The target is the ribonuclease P protein component from Prosthecochloris.

Target sequence: MDDGQPGCCLQKRDILRGRTAVSRLFAEGRSVRSGRVRLVFLERDASVADAGSSPVRAMFVVSKRNVASAVTRNRLKRLMREAYRLERTEVREYSLPGKAGLLDLAFIYAGKKPANISLHMVRRDIRSLLEDLSGRIGAG

Starting binder sequence: NKLFDTLIEVTVAVLIEIEKGNLKKLKKFVKDELKKLTKLFEKYITKEQKKRFEKGIKEIDKSDEKKVIKIFNSIMPELFMAIP

Modelled complex:
């Protein structure tokens, strides 16, 4: 069992959950796309921080309308989760430097031909999104 | 939770439809989906909420893209909060 040490594994506190947080993300968040993945993001005020939650939380979505096969949807969710886990440790700028802010993310698969998608391809898209995100939150 | 998942599915589908850039298709899609959601959530929302949602849905036909998105984003949070 993971003891909560910093590392490459995503913990429950890193996962975006709950109707209030998710509703706010989609209603107020901004959207960007890179390749096959769309990112919706929302900067939260530190004054509303939840105890025990990570400063950056993420969820991973594959729509039934886009990908009919449940097996394929689950595989794509795992690929996006793994890609994010790997790329977030190499791109540390997605946090709000010098601000008491928090960040909620939703990664949405928006590509075609899901049967041929590799981890490498998803990692490239996620890295590009995290770099784009870093510039956007740093600029504001 | 089927209601939560349904709201996420509709939201993501609308985002994708916005990306396609076809206002006529976006209006039809949003209108149809909000009607289905209002019916699906009927026992979890108030009569006042239902009336407001139905009014917003009727306005979609005369709306531009910005207004359609505003209507969608005014209704969806209330549906999320209505989940039992």
């Amino acid at each position: 069992m993971d003891d909560g040490q910093p590392g490459c594994c995503l913990q429950k506190r890193d996962i975006l959950r709950g109707r209030t947080a998710v509703s706010r993300l989609f209603a107020e968040g901004r959207s960007v796309r890179s390749g096959r993945v769309r990112l919706v993001f929302l900067e939260r005020d530190a004054s509303v921080a939840d105890a025990g939650s990570s400063p950056v939380r993420a969820m991973f979505v594959v729509s039934k309308r886009n990908v009919a096969s449940a097996v394929t949807r689950n595989r794509l969710k795992r690929l996006m989760r793994e890609a994010y886990r790997l790329e977030r440790t190499e791109v540390r700028e997605y946090s709000l430097p010098g601000k008491a802010g928090l960040l909620d993310l939703a990664f949405i698969y928006a590509g075609k031909k899901p049967a041929n998608i590799s981890l490498h391809m998803v990692r490239r898209d996620i890295r590009s999104l995290l770099e784009d995100l870093s510039g956007r939150i740093g600029a504001g | 939770n089927k209601l939560f998942d349904t709201l996420i599915e509709v939201t993501v589908a609308v985002l994708i439809e916005i990306e396609k850039g076809n206002l006529k298709k976006l209006k039809k899609f949003v209108k149809d989906e909000l009607k289905k959601l209002t019916k699906l959530f009927e026992k979890y929302i108030t009569k006042e909420q239902k009336k407001r949602f139905e009014k917003g849905i009727k306005e979609i036909d005369k709306s531009d893209e910005k207004k359609v998105i505003k209507i969608f984003n005014s209704i969806m949070p209330e549906l999320f909060m209505a989940i039992p």

Every structure here is modelled, and every verdict on binding is a prediction drawn from the modelled interface rather than a measurement.

The first variant edits the binder with E19->F, F29->Y and E33->Q. E19, on helix 1, forms salt bridges with target R33 and R38, while F29 and E33, on helix 2, meet target R65 through packing and a salt bridge respectively. The variant ranks better and becomes the current lead. F19 rests against target R38, Y29 stays on R65, and Q33 makes no lasting contact. Binder F4, I8 and A13 gain packing, which may offset the lost salt bridges, but no single edit can take the credit.

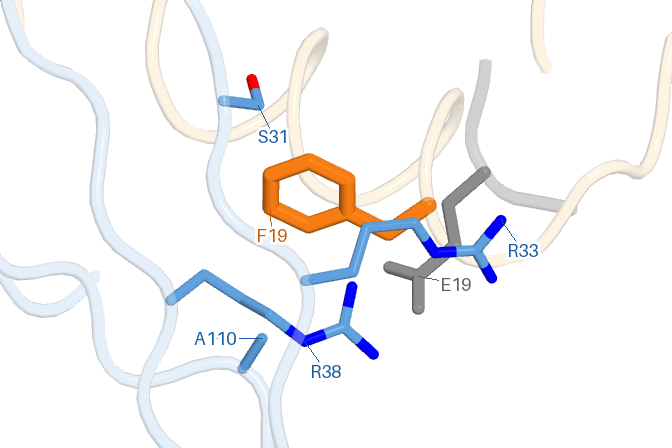
E19->F beside target S31, R33 and R38, with the old side chain gray, the new one orange and target residues blue. Here and below, any dashes link polar atoms that lie close in one sampled model; some don't hold up in repeat predictions, and the text doesn't count them.

I8->V and E9->A shorten two helix 1 residues. I8 lies against target V22, and E9 hydrogen-bonds to target S63 and the backbone of K64 and R65. The predicted loss is large. V8 shifts to target F26, and A9 no longer reaches the loop. Weakening a hydrophobic contact and a polar anchor together is the likely cost.

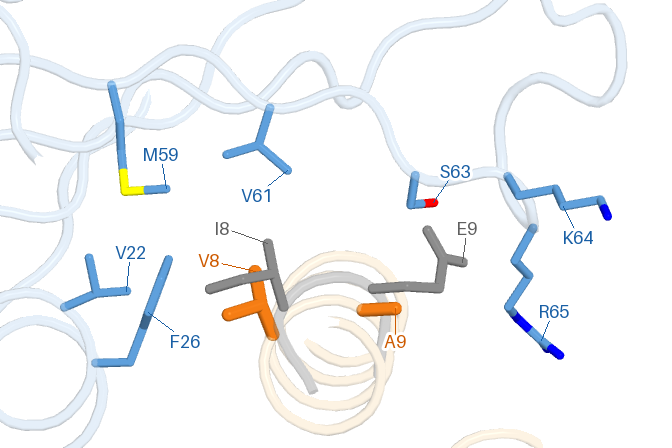
E9->A and I8->V with target V22, F26, S63, K64 and R65.

On helix 4, N73->L and P77->A replace residues that only graze the target, the first at F26 and A27, the second at S23 and A27. This variant ranks far worse. Both replacements remain marginal to the interface, and binder F4 loses target G18. These small contact changes do not explain so large a drop.

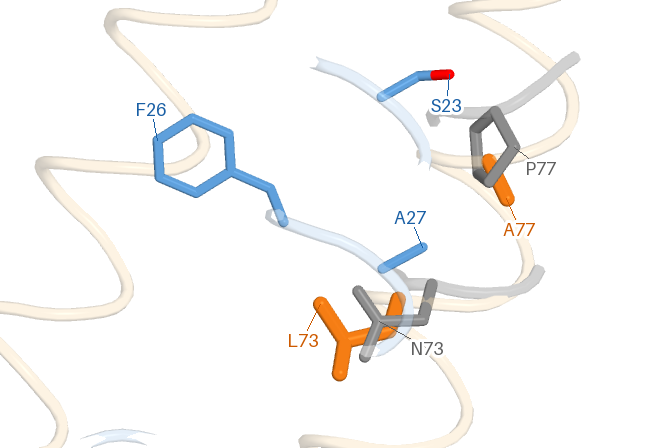
N73->L and P77->A near target S23, F26 and A27.

The next variant combines E9->A, F19->W and F80->Y. In the current lead, E9 holds the target's S63 loop, F19 touches target R38, and F80 covers target R19, V22 and S23. Predicted binding is essentially unchanged, and the edits are not kept. A9 gives up the loop and Y80 retains only target S23, but W19 spreads across target S31, R33, R38, I108 and A110. The broad indole may compensate for the losses.

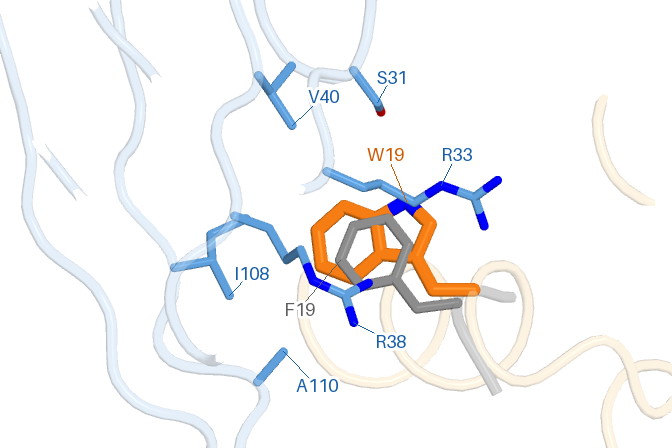
F19->W among target S31, R33, R38, I108 and A110.

F4->T, E9->W, P77->D and P84->E come together. F4 sits against target G18, R19 and V22, E9 bonds to the S63 loop, and both prolines make only glancing contact. By the model, the variant is much less likely to bind. The binder docks differently, with W9 on target T20, D77 paired with target R19, E84 in a backbone hydrogen bond with target K77, and T4 unengaged. Replacing two helix 1 anchors plausibly undermines the original arrangement.

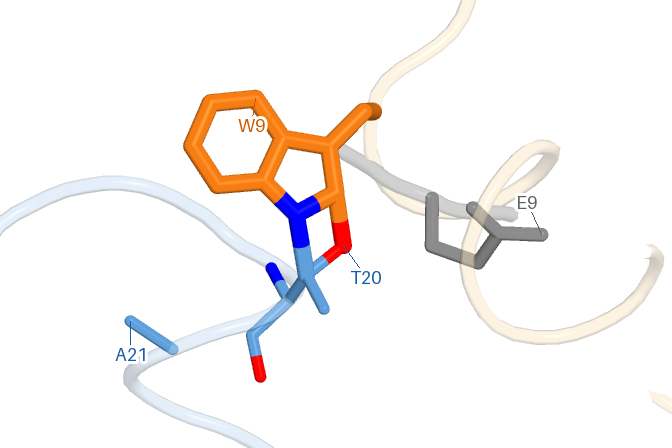
E9->W near target T20 and A21, with the old binder superimposed on the new pose.

Another variant carries E9->Y, V12->M, I16->Q and P77->Y. Besides the loop-binding E9 and peripheral P77, this alters V12, which contacts target V61 and I108, and I16, which contacts target N66, I108 and A110. The predicted effect is strongly negative. The model cannot place the binder reliably, so there are no new contacts to read, though bulkier side chains at 9 and 12 may crowd the interface.

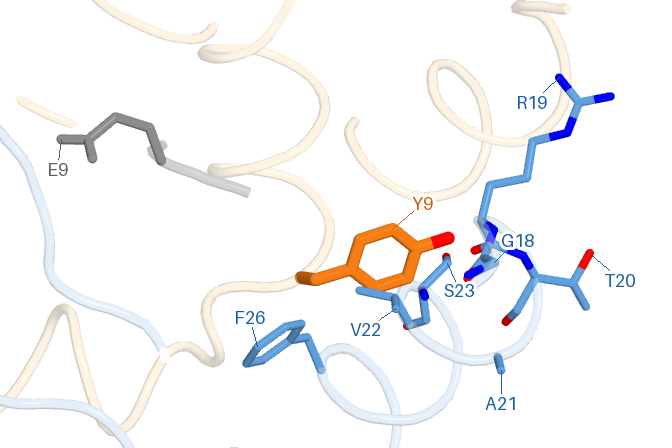
E9->Y, with the variant superimposed on the earlier pose and target G18 through S23 and F26 drawn.

T11->V changes a residue lying against target F26, and F19->E returns the residue beside target R38 to its starting identity. The pair is predicted to boost binding and gives the new current lead. V11 stays on F26, now joined by binder V12, and E19 recovers its salt bridges with target R33 and R38. Valine suits an aromatic neighbour and a carboxylate suits two arginines, so either edit could contribute.

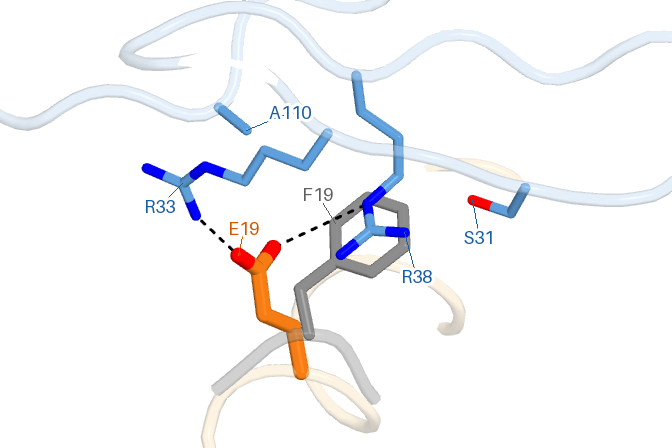
F19->E with target S31, R33 and R38.

V11->R, L15->I, Y29->A and M81->P span three helices. V11 touches target F26, L15 brushes target V40 and I108, Y29 leans on target R65, and M81 meets target R19 and T20. The result is a large predicted loss. R11 hydrogen-bonds to the target's F26 backbone and I15 reaches R38, but A29 and P81 disengage, and binder I8 leaves target M59 and V61. Lost packing probably outweighs the additions, and proline may also distort the end of helix 4.

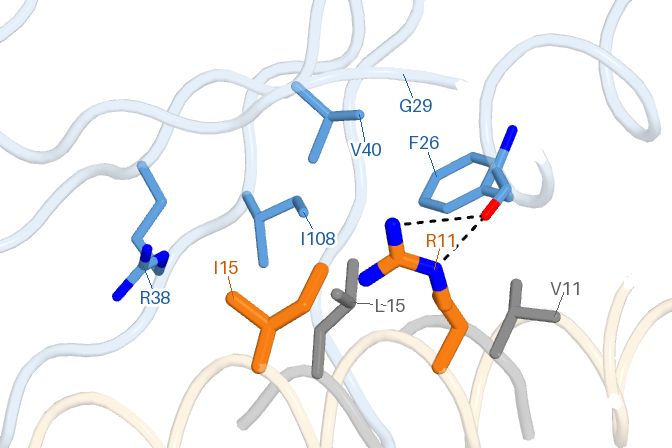
L15->I and V11->R near target F26, R38, V40 and I108.

Next come E9->D, V11->Q, A13->S and K25->A. E9 bonds to the target's S63 loop, V11 and A13 touch target F26 and R65 respectively, and K25 has no regular partner on the target. The variant ranks better, and all four edits pass into the current lead. D9 still lies against target S63 and K64 but keeps only the hydrogen bond to the K64 backbone. Q11 and S13 retain their partners, and binder V12 adds target S63. The shorter acid may let the helix settle against the loop, although the contacts offer no clear explanation.

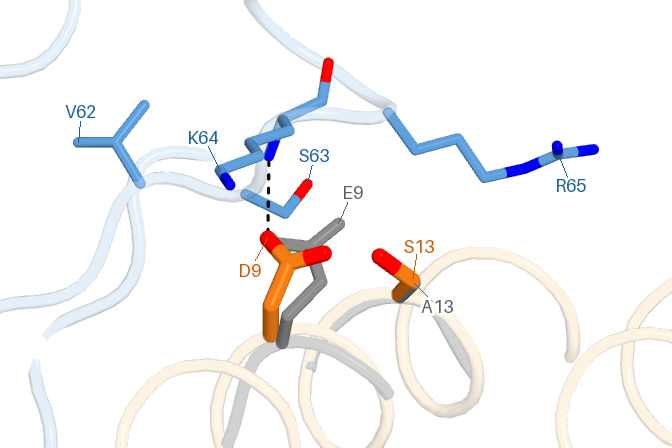
E9->D and A13->S along target V62, S63, K64 and R65.

F4->S and I8->W alter adjacent turns of helix 1, where F4 covers target G18, R19 and V22, and I8 fits among target V22, M59 and V61. They are predicted to diminish binding sharply. No dependable docking emerges. Serine presumably leaves the aromatic site unfilled, while tryptophan may be too large for the space isoleucine occupies.

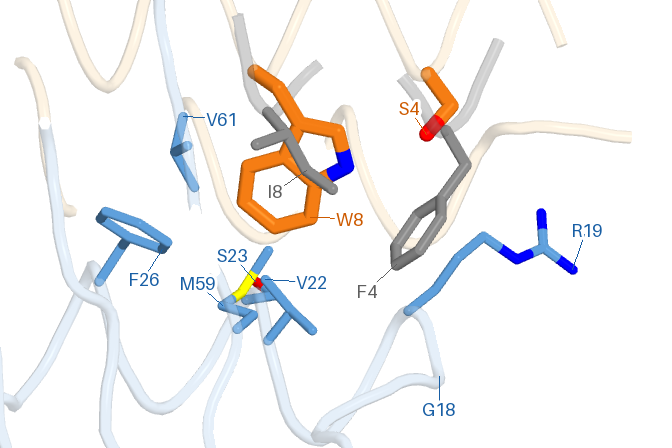
I8->W and F4->S with target G18, R19, V22, M59 and V61.

F4->Y adds a hydroxyl to that same ring, alongside E17->A and E19->L. E17 forms a salt bridge with target R65, as E19 does with target R33 and R38. This variant ranks worse. Y4 keeps only target R19, A17 scarcely reaches R65, and L19 rests on R38 without pairing its charge. Since an earlier variant improved without E19, the cost may lie as much at binder positions 4 and 17.

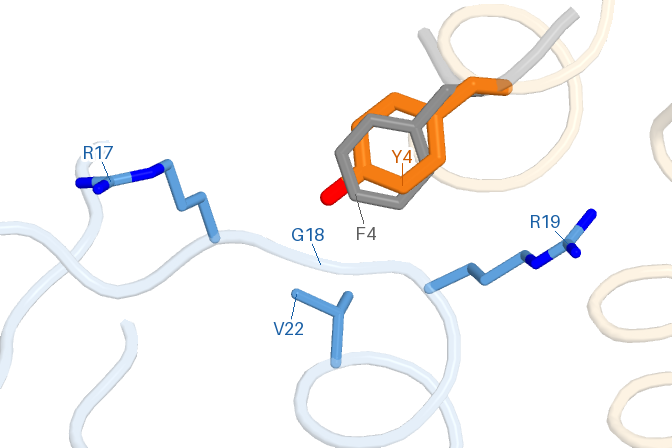
F4->Y beside target G18, R19 and V22.

In the variant with Q11->N, I18->Q, N22->D and Y29->L, the outgoing Q11 and Y29 touch target F26 and R65 respectively, while I18 and N22 have no consistent target contact. The predicted effect is neutral, so the current lead stays. N11 and L29 keep the same partners, and binder I8 adds target F26. These positions seem to tolerate substitutions that preserve their packing.

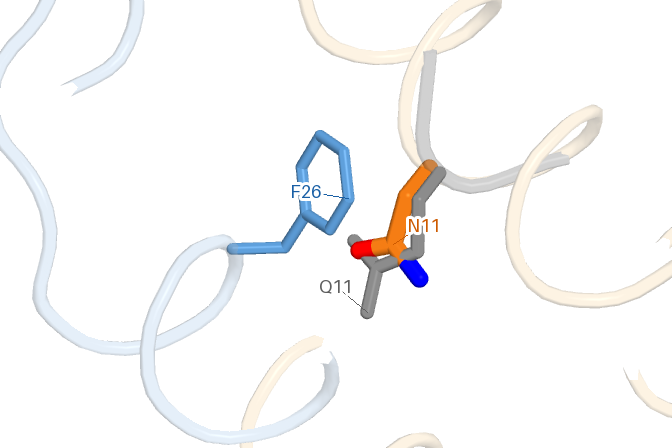
Q11->N next to target F26.

D9->K, Y29->W and F80->N reach three parts of the interface: D9 at target S63 and K64, Y29 at target R65, and F80 at target R19, V22 and S23. Binding becomes far less likely, by the model, which finds no convincing placement. Lysine near the target's K64 and R65 would be expected to meet repulsion, and asparagine offers little of phenylalanine's nonpolar surface, but the effects cannot be separated.

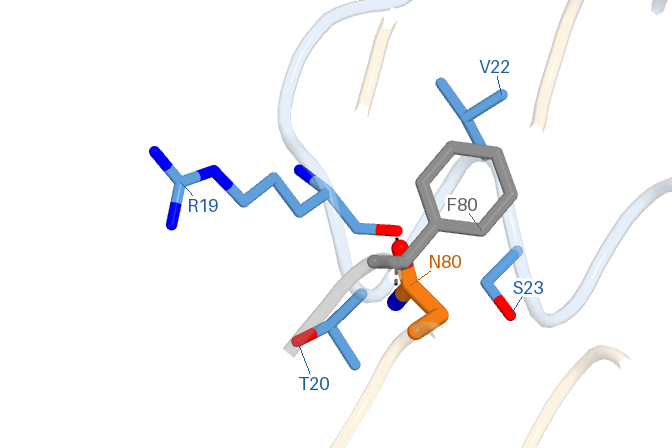
F80->N with target R19, T20, V22 and S23.

F4->T, I8->H and L15->F run along helix 1. F4 contacts target G18, R19 and V22, I8 contacts target V22, M59 and V61, and L15 now lies against target R38. The variant ranks much worse. T4 loses its hold, H8 keeps target V22 and M59 but not V61, and F15 moves to target S31 and V40. Binder E19 trades its salt bridge with target R33 for a hydrogen bond to S31. Poorer hydrophobic packing at 4 and 8 is a likely contributor.

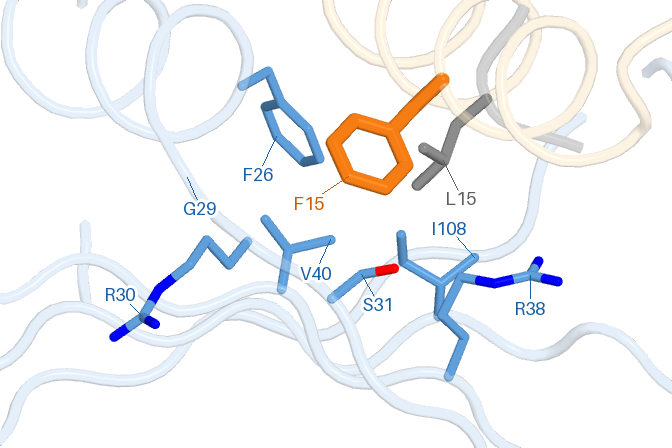
L15->F among target S31, R38, V40 and I108.

Q11->R and V12->I are combined with E17->L and E19->A. Q11 touches target F26, V12 nestles among target F26, V61, S63 and I108, and the two glutamates pair with target R65, R33 and R38. A steep predicted loss follows, and the binder's position is too uncertain to interpret. Removing two acids and adding an arginine probably suits this basic surface poorly, and isoleucine may overfill the site at 12.

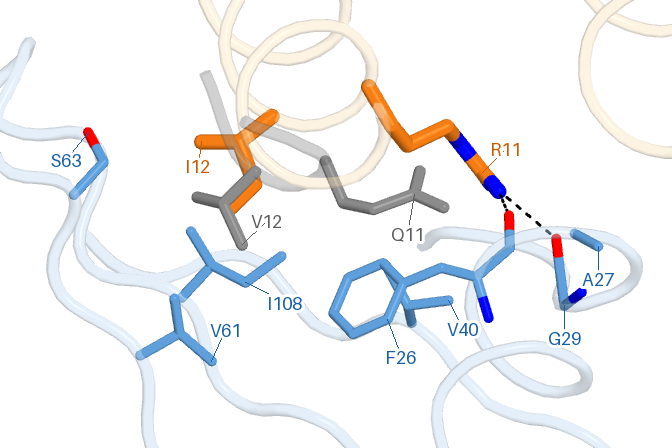
V12->I and Q11->R with target F26, V61, S63 and I108.

L15->Y and Y29->K each replace a residue resting on a target arginine, R38 and R65 respectively. Together they are predicted to diminish binding greatly. Y15 meets target S31 and V40 and hydrogen-bonds to the target's G29 backbone, while binder K29 puts a positive charge close to R65. Binder I8 also loses target V22 and M59. Both charge repulsion and a helix nudged aside by the larger ring are plausible causes.

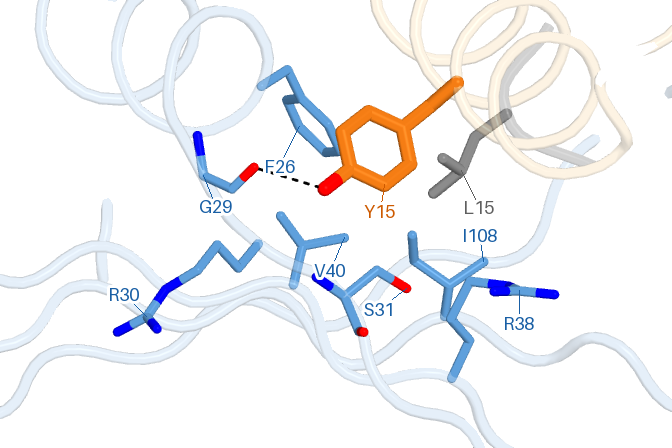
L15->Y near target G29, S31, R38 and V40.

Another set is Q11->R, I16->E, P77->R and M81->Q. Q11 sits on target F26 and M81 on target R19 and T20, whereas I16 only skims target S63, N66, I108 and Y109, and P77 skims target S23. The predicted effect is heavily negative. E16 and R77 form salt bridges with target R65 and E28 respectively, and R11 bonds to the F26 backbone. However, Q81 hardly reaches its partners, binder F4 loses target G18 and R19, and binder I8 loses V22. The new polar contacts apparently cannot replace that packing.

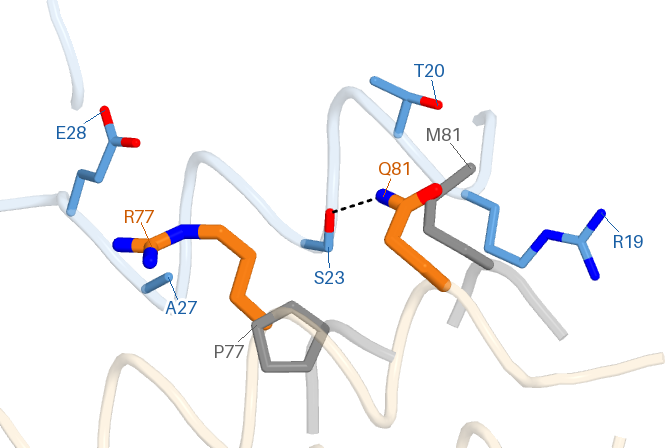
M81->Q and P77->R with target R19, T20, S23 and E28.

D9->S and E17->F replace two acids, one hydrogen-bonded to the target's K64 backbone and the other paired with target R65. The variant is less likely to bind, by the model. S9 only brushes target S63, F17 lies against R65 with no salt bridge, and binder I8 slips from target V22 and M59 toward F26. Losing negative charge beside this basic loop is a reasonable explanation.

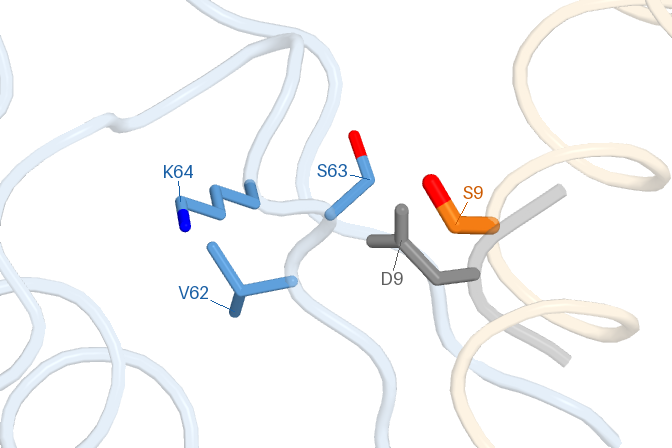
D9->S beside target V62, S63 and K64.

The best design overall is the lead established by E9->D, V11->Q, A13->S and K25->A. It differs from the start by E9->D, T11->Q, A13->S, K25->A, F29->Y and E33->Q, ranks far better than the start, and has a confidently predicted interface.

Final binder sequence: NKLFDTLIDVQVSVLIEIEKGNLKALKKYVKDQLKKLTKLFEKYITKEQKKRFEKGIKEIDKSDEKKVIKIFNSIMPELFMAIP

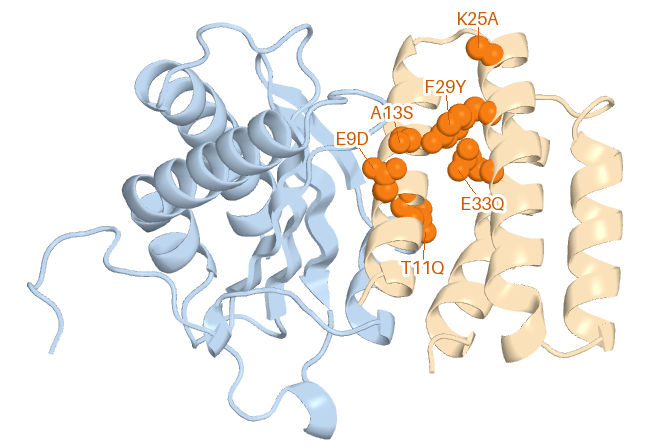
The whole final complex, with the target pale blue, the binder pale orange and side chains that differ from the start as orange spheres.

The predictions favor a closely fitted hydrophobic core with acids around it. On binder helix 1, that means phenylalanine at 4 against target G18, R19 and V22, isoleucine at 8 among target V22, M59 and V61, valine at 12 against target F26, V61 and I108, and leucine at 15 beside target R38. On helix 4, binder F80 and M81 cover the target helix from R19 to S23, and the backbone of binder I83 hydrogen-bonds to target R19.

For the target's basic rim, the model favors aspartate at binder 9 by the K64 backbone, glutamate at 17 for R65, and glutamate at 19 for R33 and R38, although aromatics at 19 also appear in well-ranked variants. Binder position 11 accepts several uncharged side chains against target F26, and position 29 accepts tyrosine or leucine against target R65.

Because the edits came in groups, the warnings apply to combinations more firmly than to single residues. The predictions disfavor variants with small polar residues at binder 4, substitutions at 8 or 12, aromatic rings at 15, positive charge at 9, 11 or 29, or replacements for P77 or M81. Above all, they favor preserving the core packing over adding hydrogen bonds or salt bridges at its expense.